Biochemist: The target is a bacterial type I restriction endonuclease.

Target sequence: MKKKHTEDRLEDAIEFELIHQGGYQKGNPEDYDREQALFPEQVLSFIQTTLPKPWKALQAIHKSDTKKVVLADLCKTLNSSGMLKVLRHGFKCFGKLRVAFFAPGNQKNPDSLKLYSENRLTITRQVKYDKAGNKPDLMLSVNGLPVVTVELKNPNSGQTLGIPEAFGH

Starting minibinder sequence: MIDFDELLDLLFDDIDTLIKVLLFFLEQLKKLNSEPEVRIYIKRDGFPTYQEILRDPDDGSYTLTIYNKNGEEIKRIKV

Structure prediction before any mutation:
Amino acid sequence: MKKKHTEDRLEDAIEFELIHQGGYQKGNPEDYDREQALFPEQVLSFIQTTLPKPWKALQAIHKSDTKKVVLADLCKTLNSSGMLKVLRHGFKCFGKLRVAFFAPGNQKNPDSLKLYSENRLTITRQVKYDKAGNKPDLMLSVNGLPVVTVELKNPNSGQTLGIPEAFGH
Amino acid sequence: MIDFDELLDLLFDDIDTLIKVLLFFLEQLKKLNSEPEVRIYIKRDGFPTYQEILRDPDDGSYTLTIYNKNGEEIKRIKV
């Protein structure tokens, strides 16, 4: 019964449910770029798929540097404006690029519904997200952008002595 | 379930959405048929917050407790 800690089993159950019932894709922690704090290939794939004409225009300007420039401009806006504003409003890179598409208010616009359907939710386990090697138990991402990290602790594992322990007390 | 809109609402510190997420975690915890006391730390866009799902050993109920970023309890729900 106790060979596997309760938090590991809870992680498995959450991952299974999100993938099989929630439409999440399983992420690969090796695809995470710690310096950019995102999954570059997922971000670039989403932009190329949903914004092909803007992408072609960027390629004409930046040629072989296109991916590097797009990611640099995205990270600049993430650092200055934060994740929520970038998810809502996109970022400037020559023109305006979006990293997510919200549900349309009008069901009869099939182009907006198609863009919304291109959003991808990903659950990734054990991502090393800082230089100290800290790994959240679960990372939830939208189109390659991490939005929630979850750390689970089981009191029966001897890890916790009280509520403040979670905040470094 | 945690969909696209709910992930965004967590970034907004929306407490109703956080409660829904904790209830989802509790649903998964109940599937384990084990000792179901887990402390959950949710970090959202630079705001580490602490949450709990604790089981009362006397009556088997669960308590969901939500703390703000200062570690102060702001919500408690018995389920």
């Amino acid at each position: 019964m106790k060979k596997k800690h309760t938090e590991d089993r809870l992680e498995d159950a959450i991952e299974f449910e999100l993938i099989h019932q929630g439409g999440y894709q399983k992420g690969n922690p090796e695809d995470y770029d710690r310096e950019q704090a995102l999954f570059p290939e997922q971000v670039l794939s989403f932009i190329q798929t949903t914004l092909p004409k803007p992408w072609k225009a960027l390629q004409a300007i930046h040629k072989s540097d296109t991916k590097k420039v797009v990611l640099a401009d995205l990270c600049k806006t993430l650092n200055s404006s934060g994740m929520l504003k970038v998810l809502r409003h996109g970022f400037k890179c020559f023109g305006k690029l979006r990293v997510a598409f919200f549900a349309p208010g009008n069901q009869k616009n099939p182009d907006s519904l198609k863009l919304y359907s291109e959003n991808r939710l990903t659950i990734t386990r054990q991502v090393k997200y800082d230089k100290a090697g800290n790994k959240p138990d679960l990372m939830l991402s939208v189109n390659g952008l991490p939005v929630v990290t979850v750390e689970l602790k089981n009191p029966n594992s001897g890890q916790t002595l009280g509520i403040p322990e979670a905040f470094g007390h | 379930m945690i969909d696209f809109d709910e992930l965004l609402d967590l970034l907004f510190d929306d407490i109703d959405t956080l409660i829904k997420v904790l209830l989802f975690f509790l649903e998964q915890l109940k599937k384990l048929n084990s000792e179901p006391e887990v402390r959950i730390y949710i970090k959202r866009d630079g705001f580490p917050t602490y949450q709990e799902i604790l089981r009362d050993p006397d009556d088997g109920s669960y308590t969901l407790t939500i703390y703000n970023k200062n570690g102060e309890e702001i919500k408690r729900i018995k389920v």

Structural biologist: All structures here, and all gains or losses in binding, are computed rather than measured.

Biochemist: The first candidate puts F12K, R44I and N68W into the binder. How does it fare?

Structural biologist: It is expected to be a much weaker binder than the start. Binder Phe12 originally rests against target Leu84 and Arg88, while binder Arg44 only grazes the target and Asn68 makes no lasting contact. The candidate cannot be placed reliably, but lysine plausibly suits neither a greasy leucine nor a positive arginine.

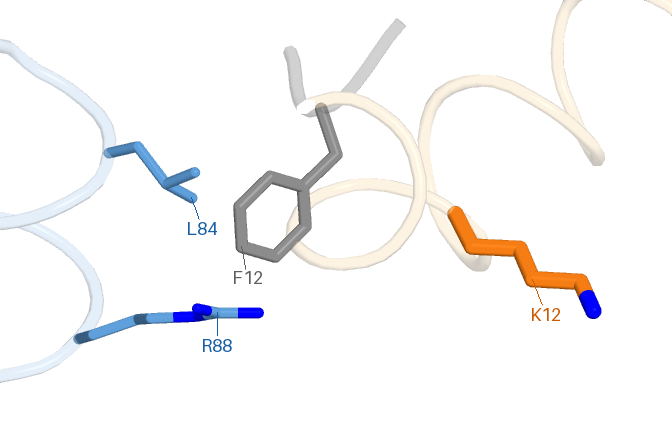
F12K overlaid on the earlier pose near target Leu84 and Arg88, with the old side chain gray, the new one orange and target residues blue. Here and below, any dashes link polar atoms that lie close in one sampled model; the discussion ignores those that don't recur across predictions.

Biochemist: What about L29P, N33Q and E37P?

Structural biologist: A much weaker binder is expected. In the start, binder Leu29 touches target Leu10, and binder Glu37 meets target Pro155. No dependable complex emerges after the substitutions. Proline lacks a backbone amide hydrogen, so at position 29 it may disrupt the binder's second helix.

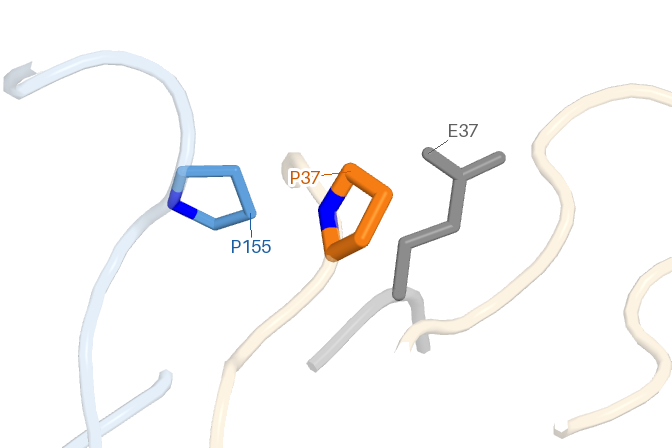
E37P beside target Pro155.

Biochemist: And L7S, R39P and Y67E?

Structural biologist: This too is expected to be a far weaker binder, with its placement uncertain. Leu7, in the binder's first helix, normally nestles among target Leu140, Val147 and Val148, and binder Arg39 pairs its backbone with target Lys153. Small, polar serine probably underfills that hydrophobic patch, while proline could spoil the strand pairing.

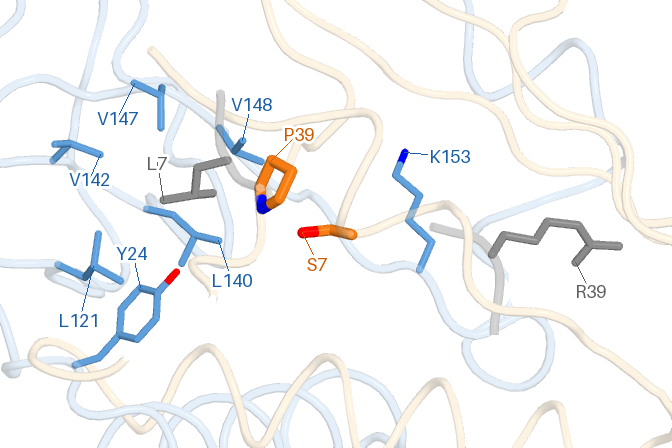
R39P and L7S overlaid on the earlier pose, with target Leu140, Val147, Val148 and Lys153.

Biochemist: What happens with M1N, I2W and Q28V?

Structural biologist: The expectation is a much weaker binder. Binder Met1 spans target Glu17, Leu18, Gln21 and Gly22, whereas asparagine reaches only Gln21. Binder Trp2 meets target Leu18 and Leu140, but the backbone hydrogen bond to target Tyr24 disappears. Binder Val28 trades target Glu17 for Leu10 and Ala13. The new hydrophobic contacts apparently fail to offset the losses.

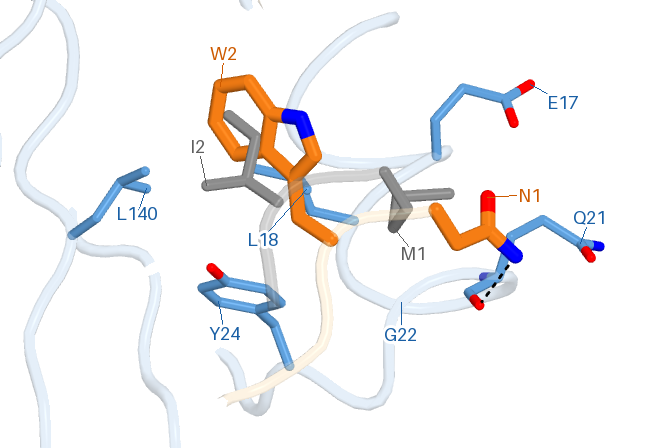
I2W and M1N near target Leu18, Gln21, Tyr24 and Leu140.

Biochemist: How do D3V, L29K and P48W compare?

Structural biologist: They are expected to give a much weaker binder than the start. Binder Asp3 and Pro48 hardly reach the target, whereas binder Leu29 lies against target Leu10. A charge at that hydrophobic contact may be costly, though there is no trustworthy arrangement to inspect.

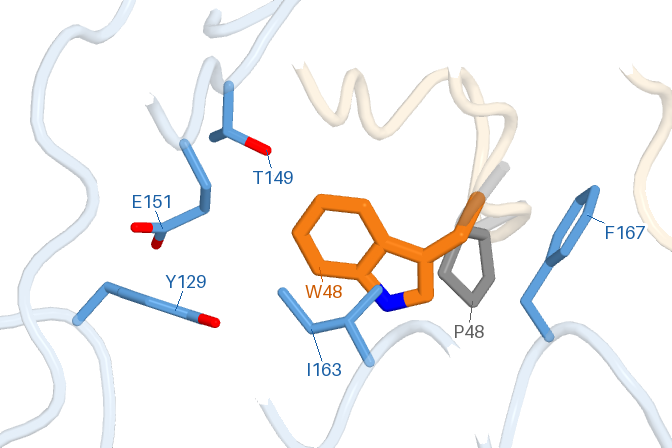
P48W with target Tyr129, Thr149, Glu151, Ile163 and Phe167.

Biochemist: What about L11M, Q28M and K43I?

Structural biologist: This candidate is expected to be a stronger binder and becomes the current lead, carrying all three forward. Binder Leu11 touches only target Val147, but the longer, flexible methionine also reaches target Met83, Leu84 and Leu87. Binder Met28 adds target Ala13. Binder Ile43 keeps the backbone bond to target Thr149 and leans against that residue and target Glu151. Fuller packing probably helps, though no substitution can be credited alone.

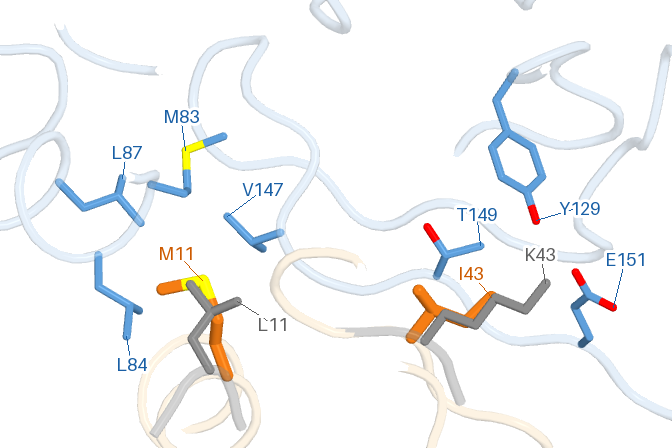
K43I and L11M with target Met83, Leu84, Leu87, Val147, Thr149 and Glu151.

Biochemist: And R39M with E52D?

Structural biologist: That pair is expected to make a weaker binder than the current lead. Binder Met39 preserves the backbone pairing with target Lys153 and the contact with target Pro155. However, binder Glu52 hydrogen-bonds to the backbone of target Gly162, and aspartate loses that bond, perhaps because it is too short.

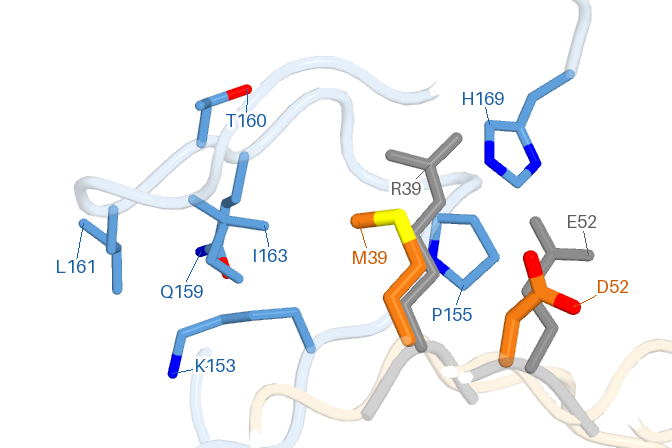
R39M and E52D near target Lys153, Pro155, Leu161 and Ile163.

Biochemist: What do L7Q, F24W and K31R do?

Structural biologist: A far weaker binder is expected, without a credible bound position. In the current lead, binder Phe24 covers target Ile14, Glu17 and Leu18, and binder Lys31 forms a salt bridge with that glutamate. Bulkier replacements may fit poorly there. Glutamine at binder position 7, like serine earlier, also brings a polar group to a hydrophobic patch.

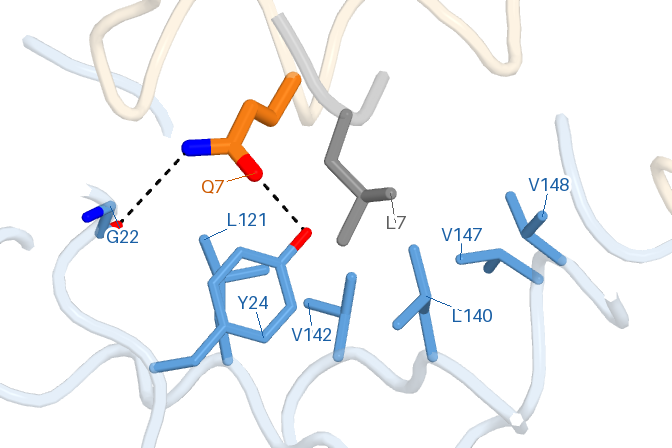
L7Q among target Leu121, Leu140, Val142, Val147 and Val148.

Biochemist: How about M28Q, Y41K and I43Q?

Structural biologist: Together they are expected to make a stronger binder, which becomes the current lead. Binder Tyr41 lies against target Glu151, Lys153 and Pro164. Lysine retains the backbone bond to target Glu151 and adds a salt bridge to it, a hydrogen bond to target His169 and contact with target Phe167. That charge pairing plausibly contributes. Binder position 28 returns to glutamine with the same partners, and binder Gln43 keeps only the backbone bond to target Thr149.

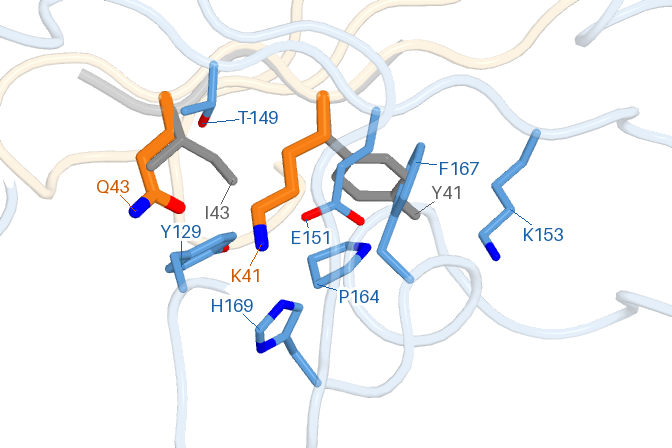
Y41K and I43Q with target Thr149, Glu151, Phe167 and His169.

Biochemist: What follows from M1Q and K31N?

Structural biologist: The candidate is expected to be a much weaker binder. In the current lead, binder Met1 touches target Gln21 and Gly22, and binder Lys31 pairs with target Glu17. Short, neutral asparagine cannot form that salt bridge, which may matter, but the new complex is too uncertain to interpret.

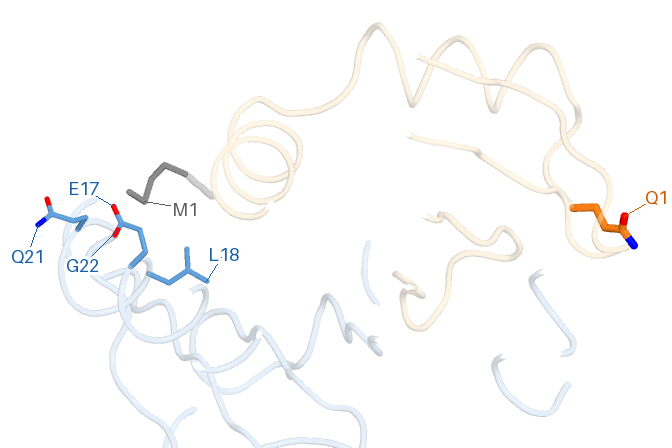
M1Q overlaid on the earlier pose beside target Glu17, Leu18, Gln21 and Gly22.

Biochemist: And Q43L with R44P?

Structural biologist: Here also the expectation is a much weaker binder. Binder position 43 loses its backbone bond to target Thr149, and both new residues merely brush target Val147. Lysine, isoleucine and glutamine all support that bond, so I suspect the neighbouring proline distorts the strand, although leucine's effect is not isolated.

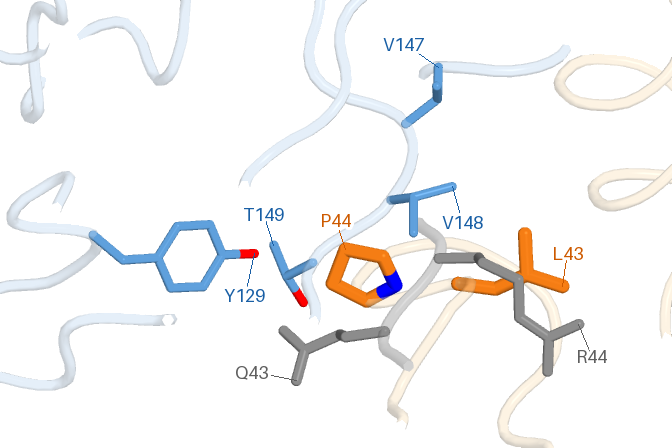
Q43L and R44P near target Val147, Val148 and Thr149.

Biochemist: Where do F12M, K41R and Y67F leave things?

Structural biologist: They are expected to yield a far weaker binder. Binder Met12 keeps phenylalanine's partners, but adjacent Met11 loses target Leu84 and Leu87. Binder Arg41 still forms the salt bridge with target Glu151, yet exchanges target Phe167 and His169 for Leu161 and Gly162. Binder Phe67 loses tyrosine's contact with target Ile163. Preserving charge or hydrophobicity does not seem sufficient when shapes change.

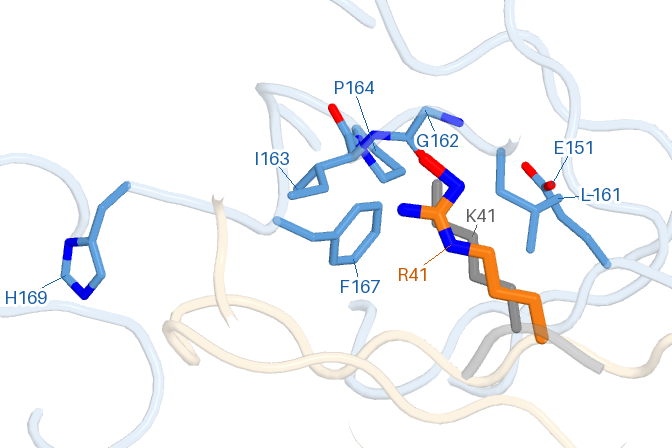
K41R with target Glu151, Leu161, Gly162, Phe167 and His169.

Biochemist: What about D3N, I40V and D45Y?

Structural biologist: This is expected to be a much weaker binder. Binder positions 3 and 40 keep their partners. In a binder loop, Asp45 hydrogen-bonds to the backbone of target Met83, whereas tyrosine meets target Pro146, Val147 and Phe167 and pairs its backbone with that valine. Elsewhere, binder Gln28, Val38 and Arg39 lose target Ala13, Leu10 and Pro155, respectively. The local gain may come at the expense of the wider fit.

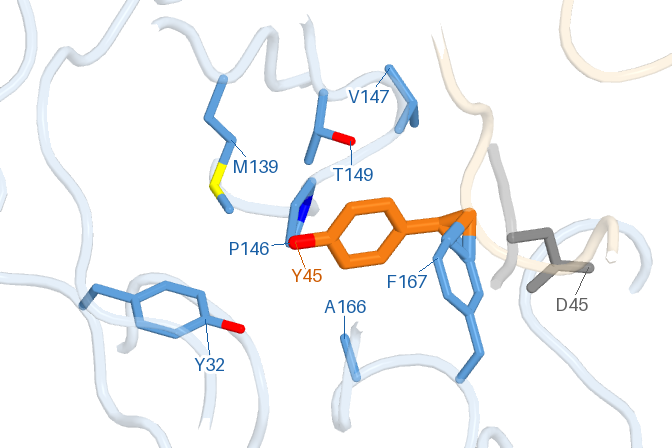
D45Y near target Pro146, Val147 and Phe167.

Biochemist: How do L8I and F47E fare?

Structural biologist: A stronger binder is expected, so both enter the current lead. Binder Ile8 touches target Phe102 just as leucine does, and neither residue at binder position 47 steadily engages the target. Binder Met1 regains target Leu18, but the contacts do not really explain the improvement.

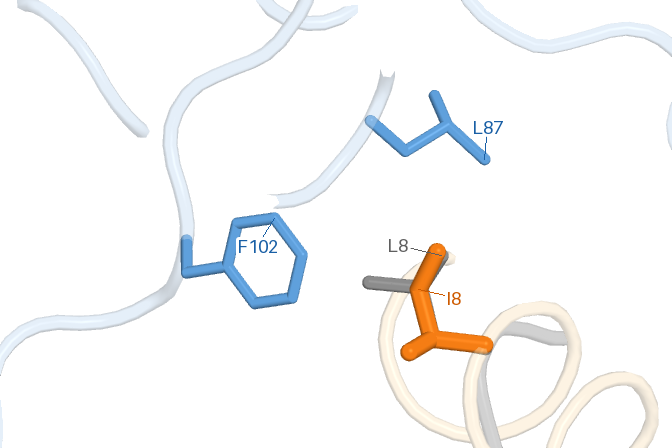
L8I beside target Leu87 and Phe102.

Biochemist: And F12A, S34V and D45L?

Structural biologist: That combination is expected to be a far weaker binder. Unlike phenylalanine, binder Ala12 scarcely reaches target Leu84 and Arg88, probably leaving them uncovered. Binder position 34 stays peripheral. Binder Asp45 only skims the target in the current lead, while leucine engages target Tyr129, Pro146 and Val147. As with tyrosine there, contacts elsewhere disappear, including that of binder Phe24 with target Ile14.

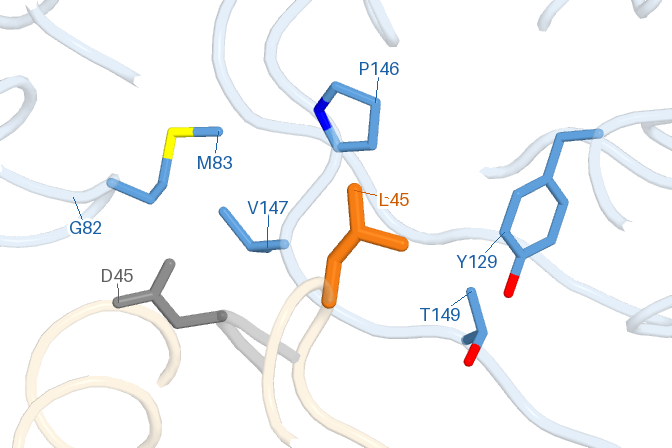
D45L with target Met83, Tyr129, Pro146 and Val147.

Biochemist: What happens with L7I, L29W and V38E?

Structural biologist: They are expected to produce a much weaker binder. Binder Ile7 retains target Val147 but loses target Leu140 and Val148, suggesting that branching matters as well as hydrophobicity. Binder Leu29 and Val38 both sit against target Leu10, with the valine also meeting target Leu152. Bulky tryptophan and charged glutamate make only glancing contact there.

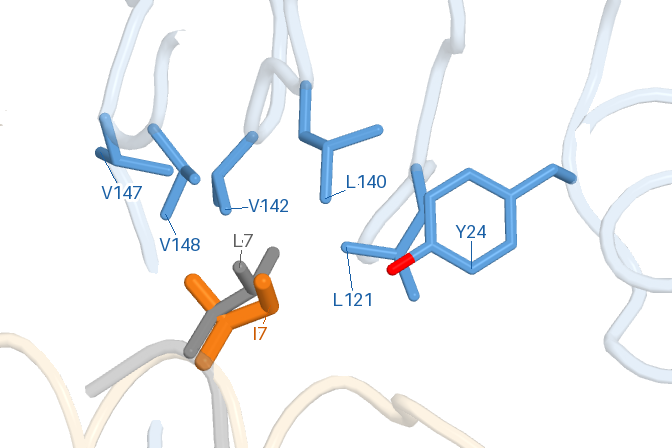
L7I among target Leu140, Val142, Val147 and Val148.

Biochemist: Which design is best overall?

Structural biologist: The one carrying L8I, L11M, Y41K, K43Q and F47E relative to the start. It is expected to be a much stronger binder than the starting design, and its interface is predicted with confidence.

Final sequence: MIDFDELIDLMFDDIDTLIKVLLFFLEQLKKLNSEPEVRIKIQRDGEPTYQEILRDPDDGSYTLTIYNKNGEEIKRIKV

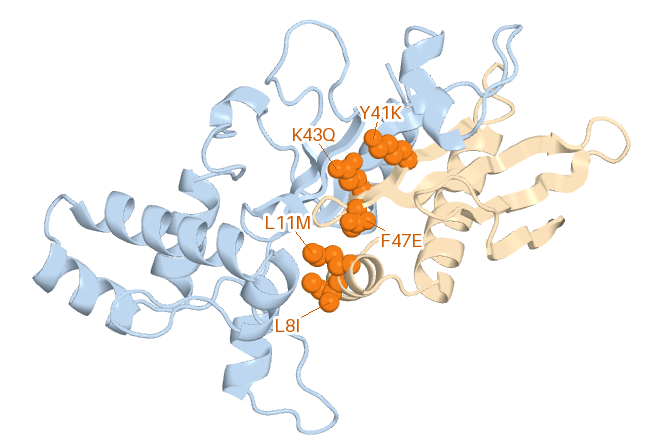
The whole final complex, with the target pale blue, the binder pale orange and side chains that differ from the start as orange spheres.

Biochemist: So what does this target want from a binder?

Structural biologist: The predictions favor a closely fitted hydrophobic face on the first helix. Binder Phe4 and Ile8 meet target Phe102, binder Leu7 fits among target Leu140, Val147 and Val148, and binder Met11 and Phe12 cover target Leu84. Just ahead of that helix, binder Met1 and Ile2 lie against target Leu18.

Along the target helix bearing Leu10, Ile14 and Leu18, they favor hydrophobic binder residues at Phe24, Phe25, Leu29 and Val38, with binder Lys31 opposite target Glu17. They also favor an intact binder strand whose positions 39, 41 and 43 pair with the backbone of target Lys153, Glu151 and Thr149, with lysine at 41 complementing the glutamate.

Because the substitutions come in groups, individual preferences remain inferences. Still, the predictions argue against prolines in the contacting helix or strand, polar or undersized side chains at hydrophobic contacts, and large hydrophobic residues at binder position 45, where new contacts come with losses elsewhere.